Side-chain preferences of an antibody Fv against a Micrococcales CI repressor domain protein

The target was a bacteriophage CI repressor N-terminal domain-containing protein from Micrococcales, possibly a single domain of it: MTNGITPSVEEKIFSRQDLAERYGVPVQTISIWKQKGYGPRSFRAGKYTRYRLSDILAWEESQVDASE

The starting binder was an antibody Fv: VH: QVQLVQSGAEVKKPGASVKVSCKASGYTFTTDFMHWVRQAPGQGLEWMGRIDPYYGSAKYAPRLQDRVTMTRDTSTSTVYMELSSLRSEDTAVYYCARQGYDLTNILYDSWYWGQGTTVTVSS VL: DVVMTQSPLSLPVTLGQPASISCKSSQSVYELLGESQLNWFQQRPGQSPRRLIYKASKRDSGVPDRFSGSGSGTDFTLKISRVEAEDVGVYYCMQGTHSSATFGQGTRLEIK

Computed backbone of the complex, before any changes:
């Protein structure tokens, strides 16, 4: 139940290709990471895998902390 | 173990083309970018471009984009770099280099280099 | 077009003494996860290059801890705390990774 004016349609949604460009890796690497359970949380839009920016950022925060 | 084995030395005349090969083993060929870097005698390293072996798509350095073509053959795990309209300034050692990615650590990658291929362009 | 400028271009060093190499970028180097995409490579005489430092400050596998990298934005430094004979060679910084990359012109390190 939103009390806001505009729903969350503004959140940027990433394709696998967009994510690969963000990380500077081949798209195939994103697919392999997902298969291994590595990477940001994703969701399905029909047959396509998509990523919310918020989930990308949350996962990235976890990777920075784990590098210690 | 990752290995990158390049084709042998070449001697070419100005105006010709050269095609250098780089055969990869010890990893999944299609998951990692392959770069080409050259080094003229007594000079520094110059990035020429890279290819995504899965799609066969390449990005080239602007200075070379009109003369360089990178291709691959996934059945032999081989990348090719072809440089056309050769000039004496193209005399160099040509390296392929694999940029490998960790399957569980985005903060780490690795670089493995081929042995280099000497191309001599002389009149 | 990013230009990477190294200094000095020639670096004679007494064995056992420190060495420092500067790399300056004409534009801010891309950051991912708060880390600059800046690499340092070493090329020993007659050999292919090998990477020493990635993401500005992280040592690659098998690189001795006498090598360290630092910097951000446009200014980066490679330091060798105590130069050994095996460190002779040319050192290159490189910015970029997947769609464009640029090397510095190189710094030749010699034992004087």
């Amino acid at each position: 139940m939103t009390n806001g004016i505009t729903p969350s349609v503004e959140e940027k949604i990433f394709s696998r290709q967009d994510l690969a460009e963000r990380y500077g890796v081949p798209v195939q690497t994103i697919s392999i990471w997902k298969q291994k359970g590595y990477g940001p949380r994703s969701f399905r839009a029909g047959k396509y895998t998509r990523y919310r920016l918020s989930d990308i950022l949350a996962w990235e925060e976890s990777q920075v902390d784990a590098s210690e | 173990q990752v290995q990158l084995v390049q084709s042998g030395a070449e001697v070419k005349k100005p105006g010709a083309s050269v095609k250098v090969s780089c055969k990869a083993s010890g990893y999944t060929f299609t998951t990692d970018f392959m770069h080409w870097v050259r080094q003229a005698p007594g000079q520094g390293l110059e990035w020429m471009g890279r290819i995504d072996p899965y799609y066969g798509s390449a990005k080239y350095a602007p200075r070379l984009q009109d003369r360089v073509t990178m291709t691959r053959d996934t059945s032999t795990s081989t990348v090719y770099m072809e440089l056309s309209s050769l000039r004496s300034e193209d005399t160099a050692v040509y390296y392929c280099a694999r940029q490998g990615y960790d399957l569980t650590n985005i903060l780490y990658d690795s670089w493995y280099w081929g042995q280099g291929t000497t191309v001599t362009v002389s009149s | 077009d990013v230009v990477m400028t190294q200094s000095p271009l020639s670096l004679p060093v007494t064995l056992g003494q420190p060495a420092s190499i500067s790399c300056k970028s004409s534009q801010s180097v891309y950051e991912l996860l708060g880390e600059s995409q800046l690499n340092w490579f070493q090329q020993r005489p007659g050999q292919s290059p090998r990477r020493l430092i990635y993401k500005a400050s992280k040592r690659d596998s098998g690189v001795p801890d006498r090598f360290s990298g630092s910097g951000s934005g446009t200014d980066f430094t490679l330091k060798i705390s105590r130069v050994e004979a095996e460190d002779v060679g040319v050192y290159y910084c490189m910015q970029g990774t997947h769609s464009s990359a640029t090397f510095g012109q190189g710094t030749r390190l010699e034992i004087k």

The site comprised a target loop from Gly24 to Pro26, the flanking helical residues between Arg16 and Lys36, the loop residue Tyr38, and a helical patch from Trp59 to Val64. Binder residues are marked HC (heavy chain) or LC (light chain) and numbered sequentially along each chain. All structures and binding effects came from computation rather than experiment. The starting design, which served as the first running best, could not be placed reliably on the target.

The binder with phenylalanine in place of HC Thr104, in CDR-H3, was predicted to match the running best. Neither version had a dependable binding orientation, so no contacts could be assigned to the added ring.

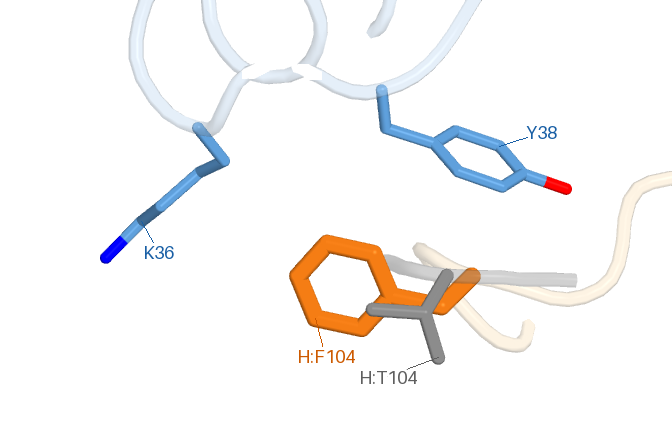
Phenylalanine in place of HC Thr104 near target Lys36 and Tyr38, with the old side chain gray, the new one orange and target residues blue. These views use one predicted model apiece and draw its polar contacts as dashes; the text follows the consensus of the predictions, so the two can differ.

Tyrosine in place of HC Asp32, in CDR-H1, was predicted to be neutral for binding. Exchanging a small acid for a large aromatic left the complex just as uncertain, and the starting design was retained.

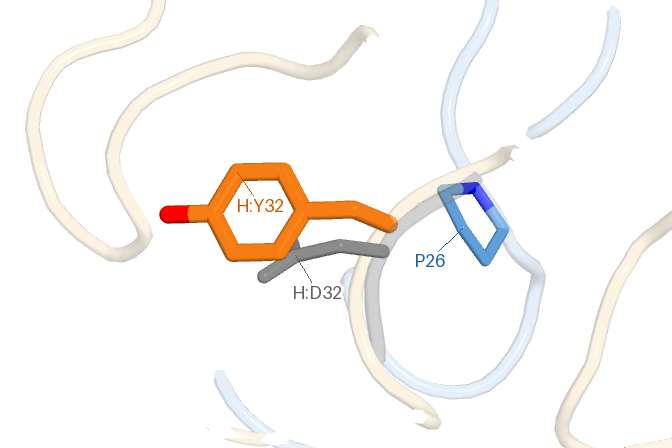
Tyrosine in place of HC Asp32, with target Pro26.

With threonine in place of HC Tyr55, in CDR-H2, affinity was estimated to be higher than that of the running best. The Fv now adopted a credible orientation, in which HC Thr55 grazed target Val27. The smaller side chain may have let the loop approach that helix, and the mutation was carried forward.

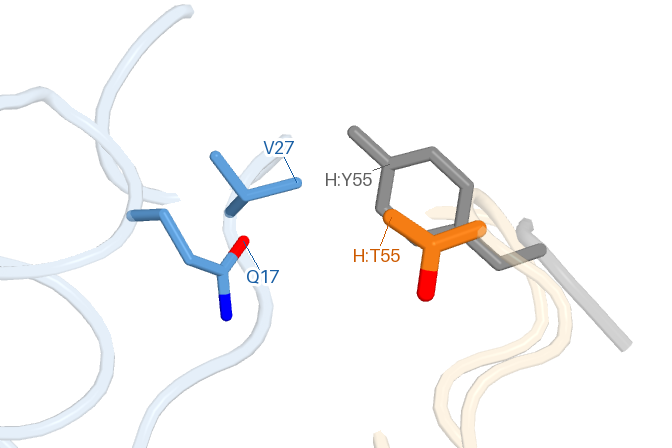
Threonine in place of HC Tyr55, with target Gln17 and Val27.

With arginine in place of HC Asp52, also in CDR-H2, the target was engaged far worse in the model. The aspartate had lightly touched target Pro26 and Val27, whereas the variant had no reliable placement. A long, positive side chain probably fitted poorly where a short acid had sat.

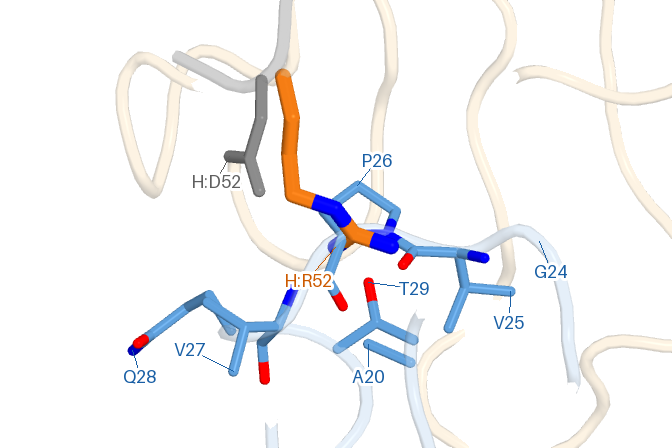
Arginine in place of HC Asp52, overlaid on the earlier design's pose, with target residues including Pro26 and Val27.

The candidate with glutamine in place of HC Asn105, in CDR-H3, was expected to match the running best. A marginal contact with target Tyr38 disappeared, as did backbone hydrogen bonds from HC Asp102 and Leu103 to target Trp33 and the packing of HC Ile106 against target Tyr23. These losses did not explain the unchanged outcome, and asparagine stayed.

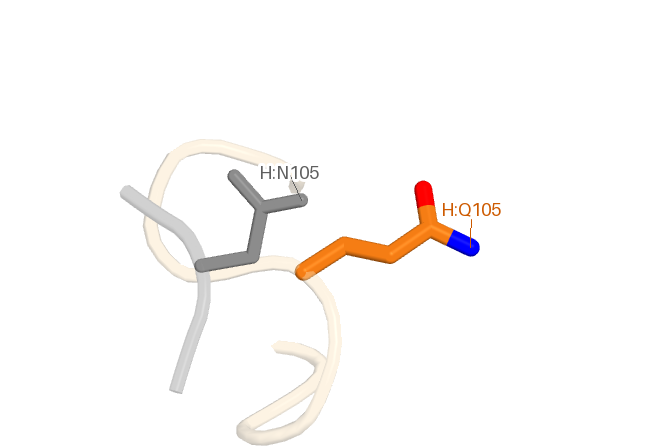
Glutamine in place of HC Asn105, with the old binder overlaid on the new pose.

Methionine in place of HC Tyr54 (CDR-H2), together with threonine in place of LC Leu33 (CDR-L1), was predicted to be detrimental to binding. The tyrosine had rested against target Gln28, and the leucine against target Glu60 and Val64. Without them the orientation became uncertain, perhaps through loss of packing surface, although neither mutation could be blamed individually.

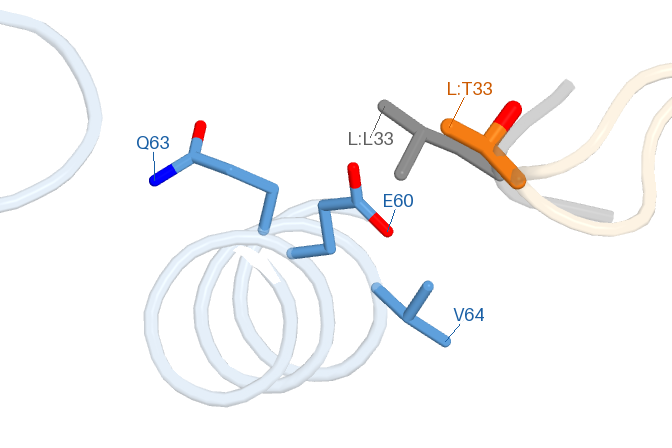
Threonine in place of LC Leu33, overlaid on the earlier design's pose, with target Glu60, Gln63 and Val64.

The affinity of the candidate with aspartate in place of HC Thr31, in CDR-H1, was estimated to exceed that of the running best. Threonine had packed against target Gln28 and Ile32 and hydrogen-bonded through its backbone to target Thr29. Aspartate only brushed these residues and target Pro26, so the contacts did not account for the gain. The mutation was kept.

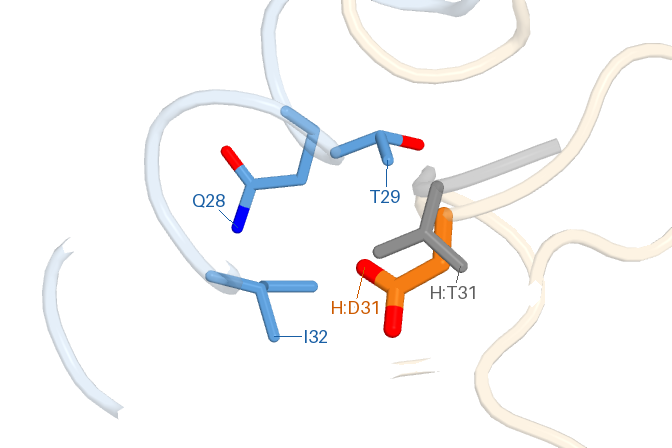
Aspartate in place of HC Thr31, with target Gln28, Thr29 and Ile32.

With phenylalanine in place of HC Tyr101, in CDR-H3, the target was predicted to be engaged better than by the running best. A hydrogen bond to the backbone of target Gly24 was lost, but the ring still lay against target Val25 and Pro26. Elsewhere, HC Thr104 gained packing against target Lys36, and LC Leu33 against target Val64. The nonpolar loop apparently suited a ring without a hydroxyl, and this candidate became the running best.

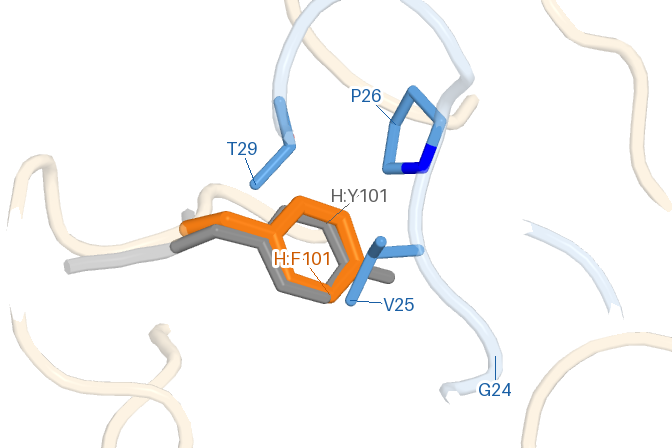
Phenylalanine in place of HC Tyr101, with target Gly24, Val25, Pro26 and Thr29.

The binder with asparagine in place of LC His98, in CDR-L3, was computed to be on a par with the running best. Asparagine preserved the packing against target Gly24 but lacked histidine's hydrogen bond to the backbone of target Glu21, suggesting that this bond contributed little. The mutation was not adopted.

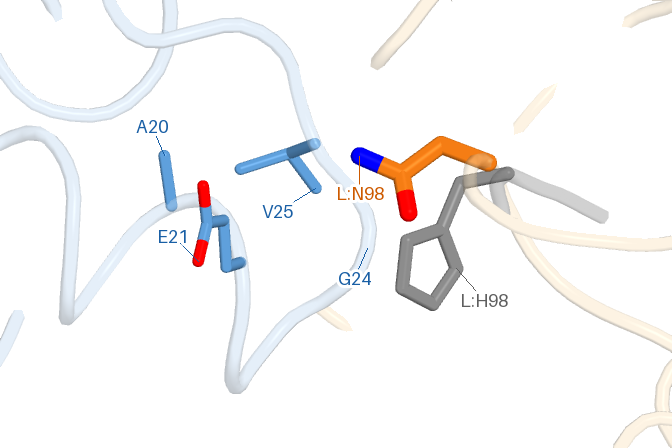
Asparagine in place of LC His98, with target Ala20, Glu21, Gly24 and Val25.

Proline in place of LC His98 was predicted to be beneficial for binding. It too kept the contact with target Gly24 and gave up the bond to Glu21, while HC Asp52 gained a hydrogen bond to the backbone of target Val27. Since asparagine had brought no benefit, proline's restricted backbone may have helped seat the Fv. It was carried forward.

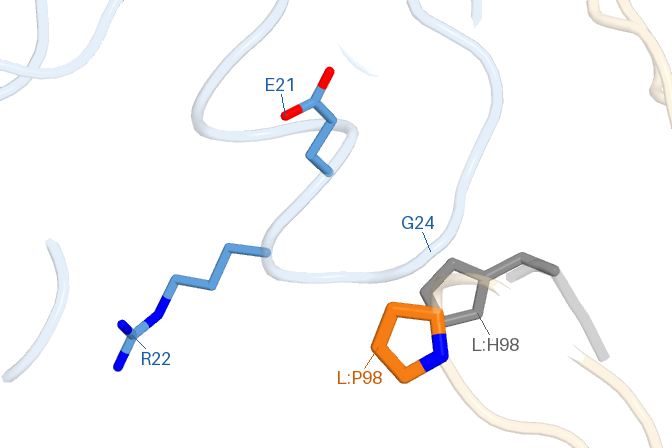
Proline in place of LC His98, with the old binder overlaid on the new pose beside target Glu21, Arg22 and Gly24.

With tyrosine in place of HC Asp102, in CDR-H3, affinity was estimated to be lower than that of the running best. The backbone hydrogen bond to target Trp33 survived, and the backbone of HC Leu103 also bonded to that residue, leaving the decline unexplained by contacts. Aspartate's charge or its influence on loop shape may have mattered.

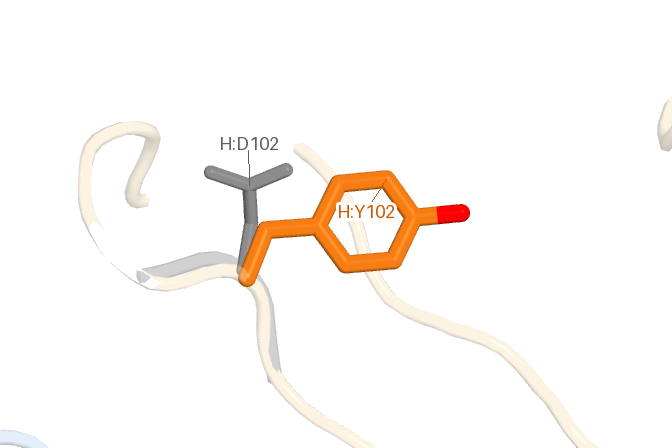
Tyrosine in place of HC Asp102, with no target residue near enough to be drawn.

With proline in place of HC Leu103 and aspartate in place of HC Asn105, the target was engaged better in the model. Packing at HC position 103 moved from target Ile32 to Lys36, HC position 105 still only skimmed target Tyr38, and HC Thr55 settled against target Val27. CDR-H3 may have fitted the helix differently, but neither mutation could be credited alone. Both were kept.

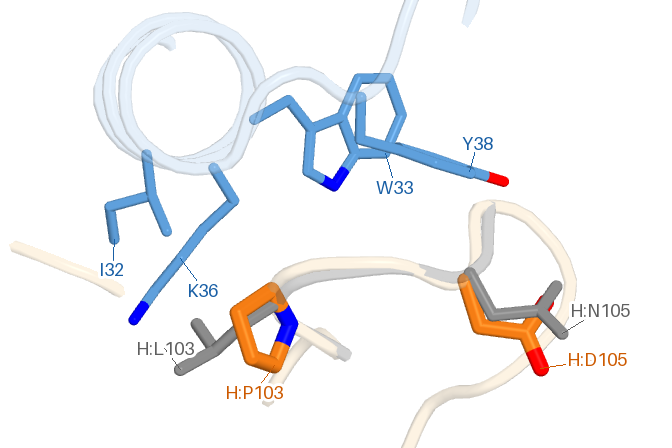
Proline in place of HC Leu103 and aspartate in place of HC Asn105, with target Ile32, Trp33, Lys36 and Tyr38.

The binder with aspartate in place of LC Leu32, in CDR-L1, was predicted to underperform the running best. Leucine had packed against target Tyr23, which aspartate scarcely reached, and the neighbouring LC Leu33 lost its packing against target Val64. A short, charged side chain was probably a poor partner for the aromatic surface.

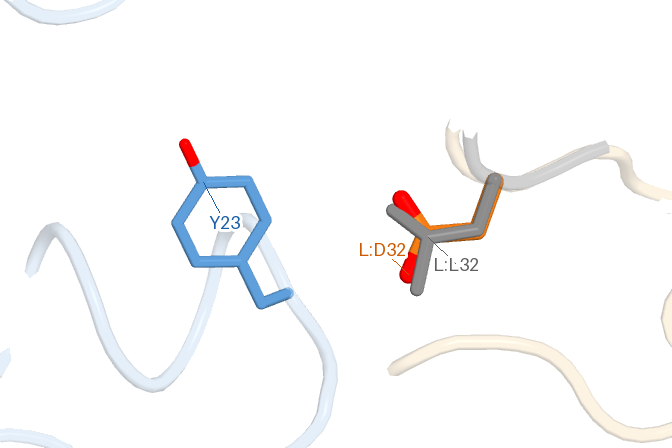
Aspartate in place of LC Leu32, with target Tyr23.

Phenylalanine in place of HC Thr104, now tested on the current running best, was again predicted to be neutral. Threonine had contacted target Lys36 and Tyr38, whereas phenylalanine retained only Lys36, and HC Pro103 lost its packing against that lysine. The extra bulk seemed to be tolerated without advantage, and threonine remained.

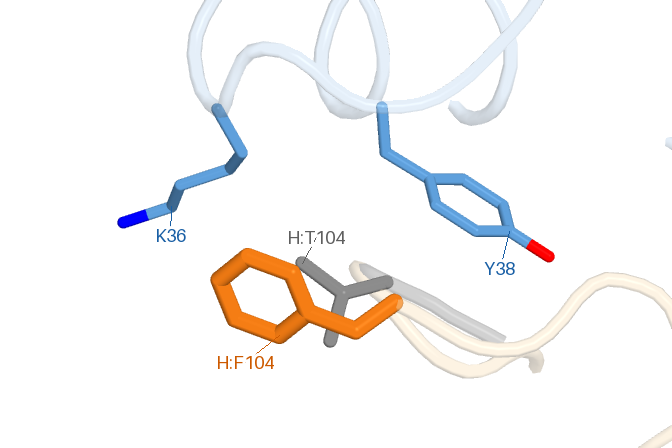
Phenylalanine in place of HC Thr104, with target Lys36 and Tyr38.

With asparagine in place of HC Asp32, affinity was estimated to be close to that of the running best. Both residues made only glancing contact with target Pro26. HC Asp31 gained packing against target Gln28 while HC Phe101 lost it against target Thr29, changes that may have offset each other. Aspartate was retained.

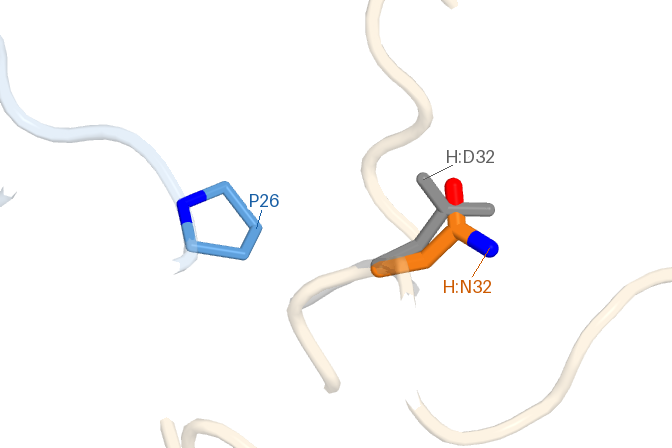
Asparagine in place of HC Asp32, with target Pro26.

With alanine in place of HC Pro103, the target was predicted to be engaged as well as by the running best. Alanine likewise lay against target Lys36, suggesting that a small nonpolar residue sufficed without proline's ring. The running best was unchanged.

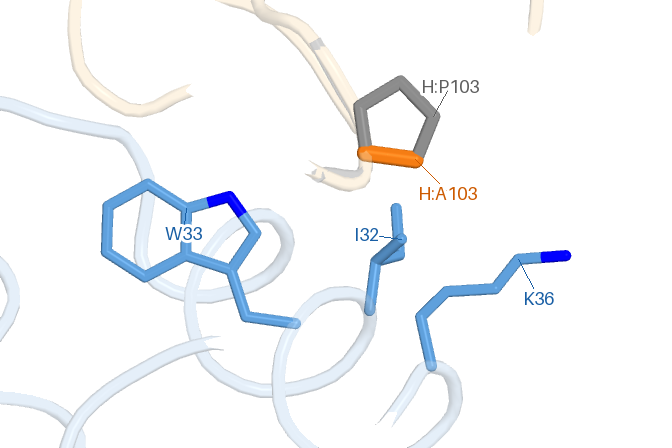
Alanine in place of HC Pro103, with target Ile32, Trp33 and Lys36.

The best design overall carried HC Asp31, Thr55, Phe101, Pro103 and Asp105, together with LC Pro98. It ranked far above the start in predicted binding, and its interface was modelled with confidence.

Its sequence was: VH: QVQLVQSGAEVKKPGASVKVSCKASGYTFTDDFMHWVRQAPGQGLEWMGRIDPYTGSAKYAPRLQDRVTMTRDTSTSTVYMELSSLRSEDTAVYYCARQGFDPTDILYDSWYWGQGTTVTVSS VL: DVVMTQSPLSLPVTLGQPASISCKSSQSVYELLGESQLNWFQQRPGQSPRRLIYKASKRDSGVPDRFSGSGSGTDFTLKISRVEAEDVGVYYCMQGTPSSATFGQGTRLEIK

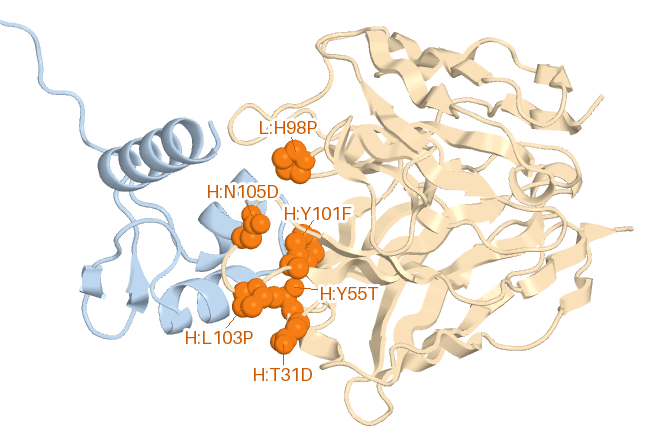
The final complex, with the target pale blue, the binder pale orange and side chains that differ from the start as orange spheres.

Taken together, the predictions favored nonpolar cover for the target's Gly24 to Pro26 loop, supplied by aromatic HC Phe33 and Phe101 and by LC Pro98. Beside target Val27 they favored short side chains, HC Asp52 for hydrogen bonding and HC Thr55 for packing, with HC Tyr54 extending to target Gln28. In CDR-H3, the backbone of HC Asp102 bonded to target Trp33, a compact residue at HC position 103 joined HC Thr104 against target Lys36, and HC Ile106 lay among target Tyr23, Trp33, Tyr38 and Trp59. Hydrophobic LC Leu32 and Leu33 covered target Tyr23 and the helix around Val64. HC Phe33 and Ile106 were never varied, so their importance was inferred from contacts alone.

The predictions disfavored arginine at HC position 52 most strongly, and also tyrosine at HC position 102, aspartate at LC position 32, and the pairing of HC Met54 with LC Thr33. They tolerated the alternatives tried at HC positions 32 and 104. Around the target loop, they appeared to favor nonpolar fit over preserving hydrogen bonds to the backbone of target Glu21 and Gly24.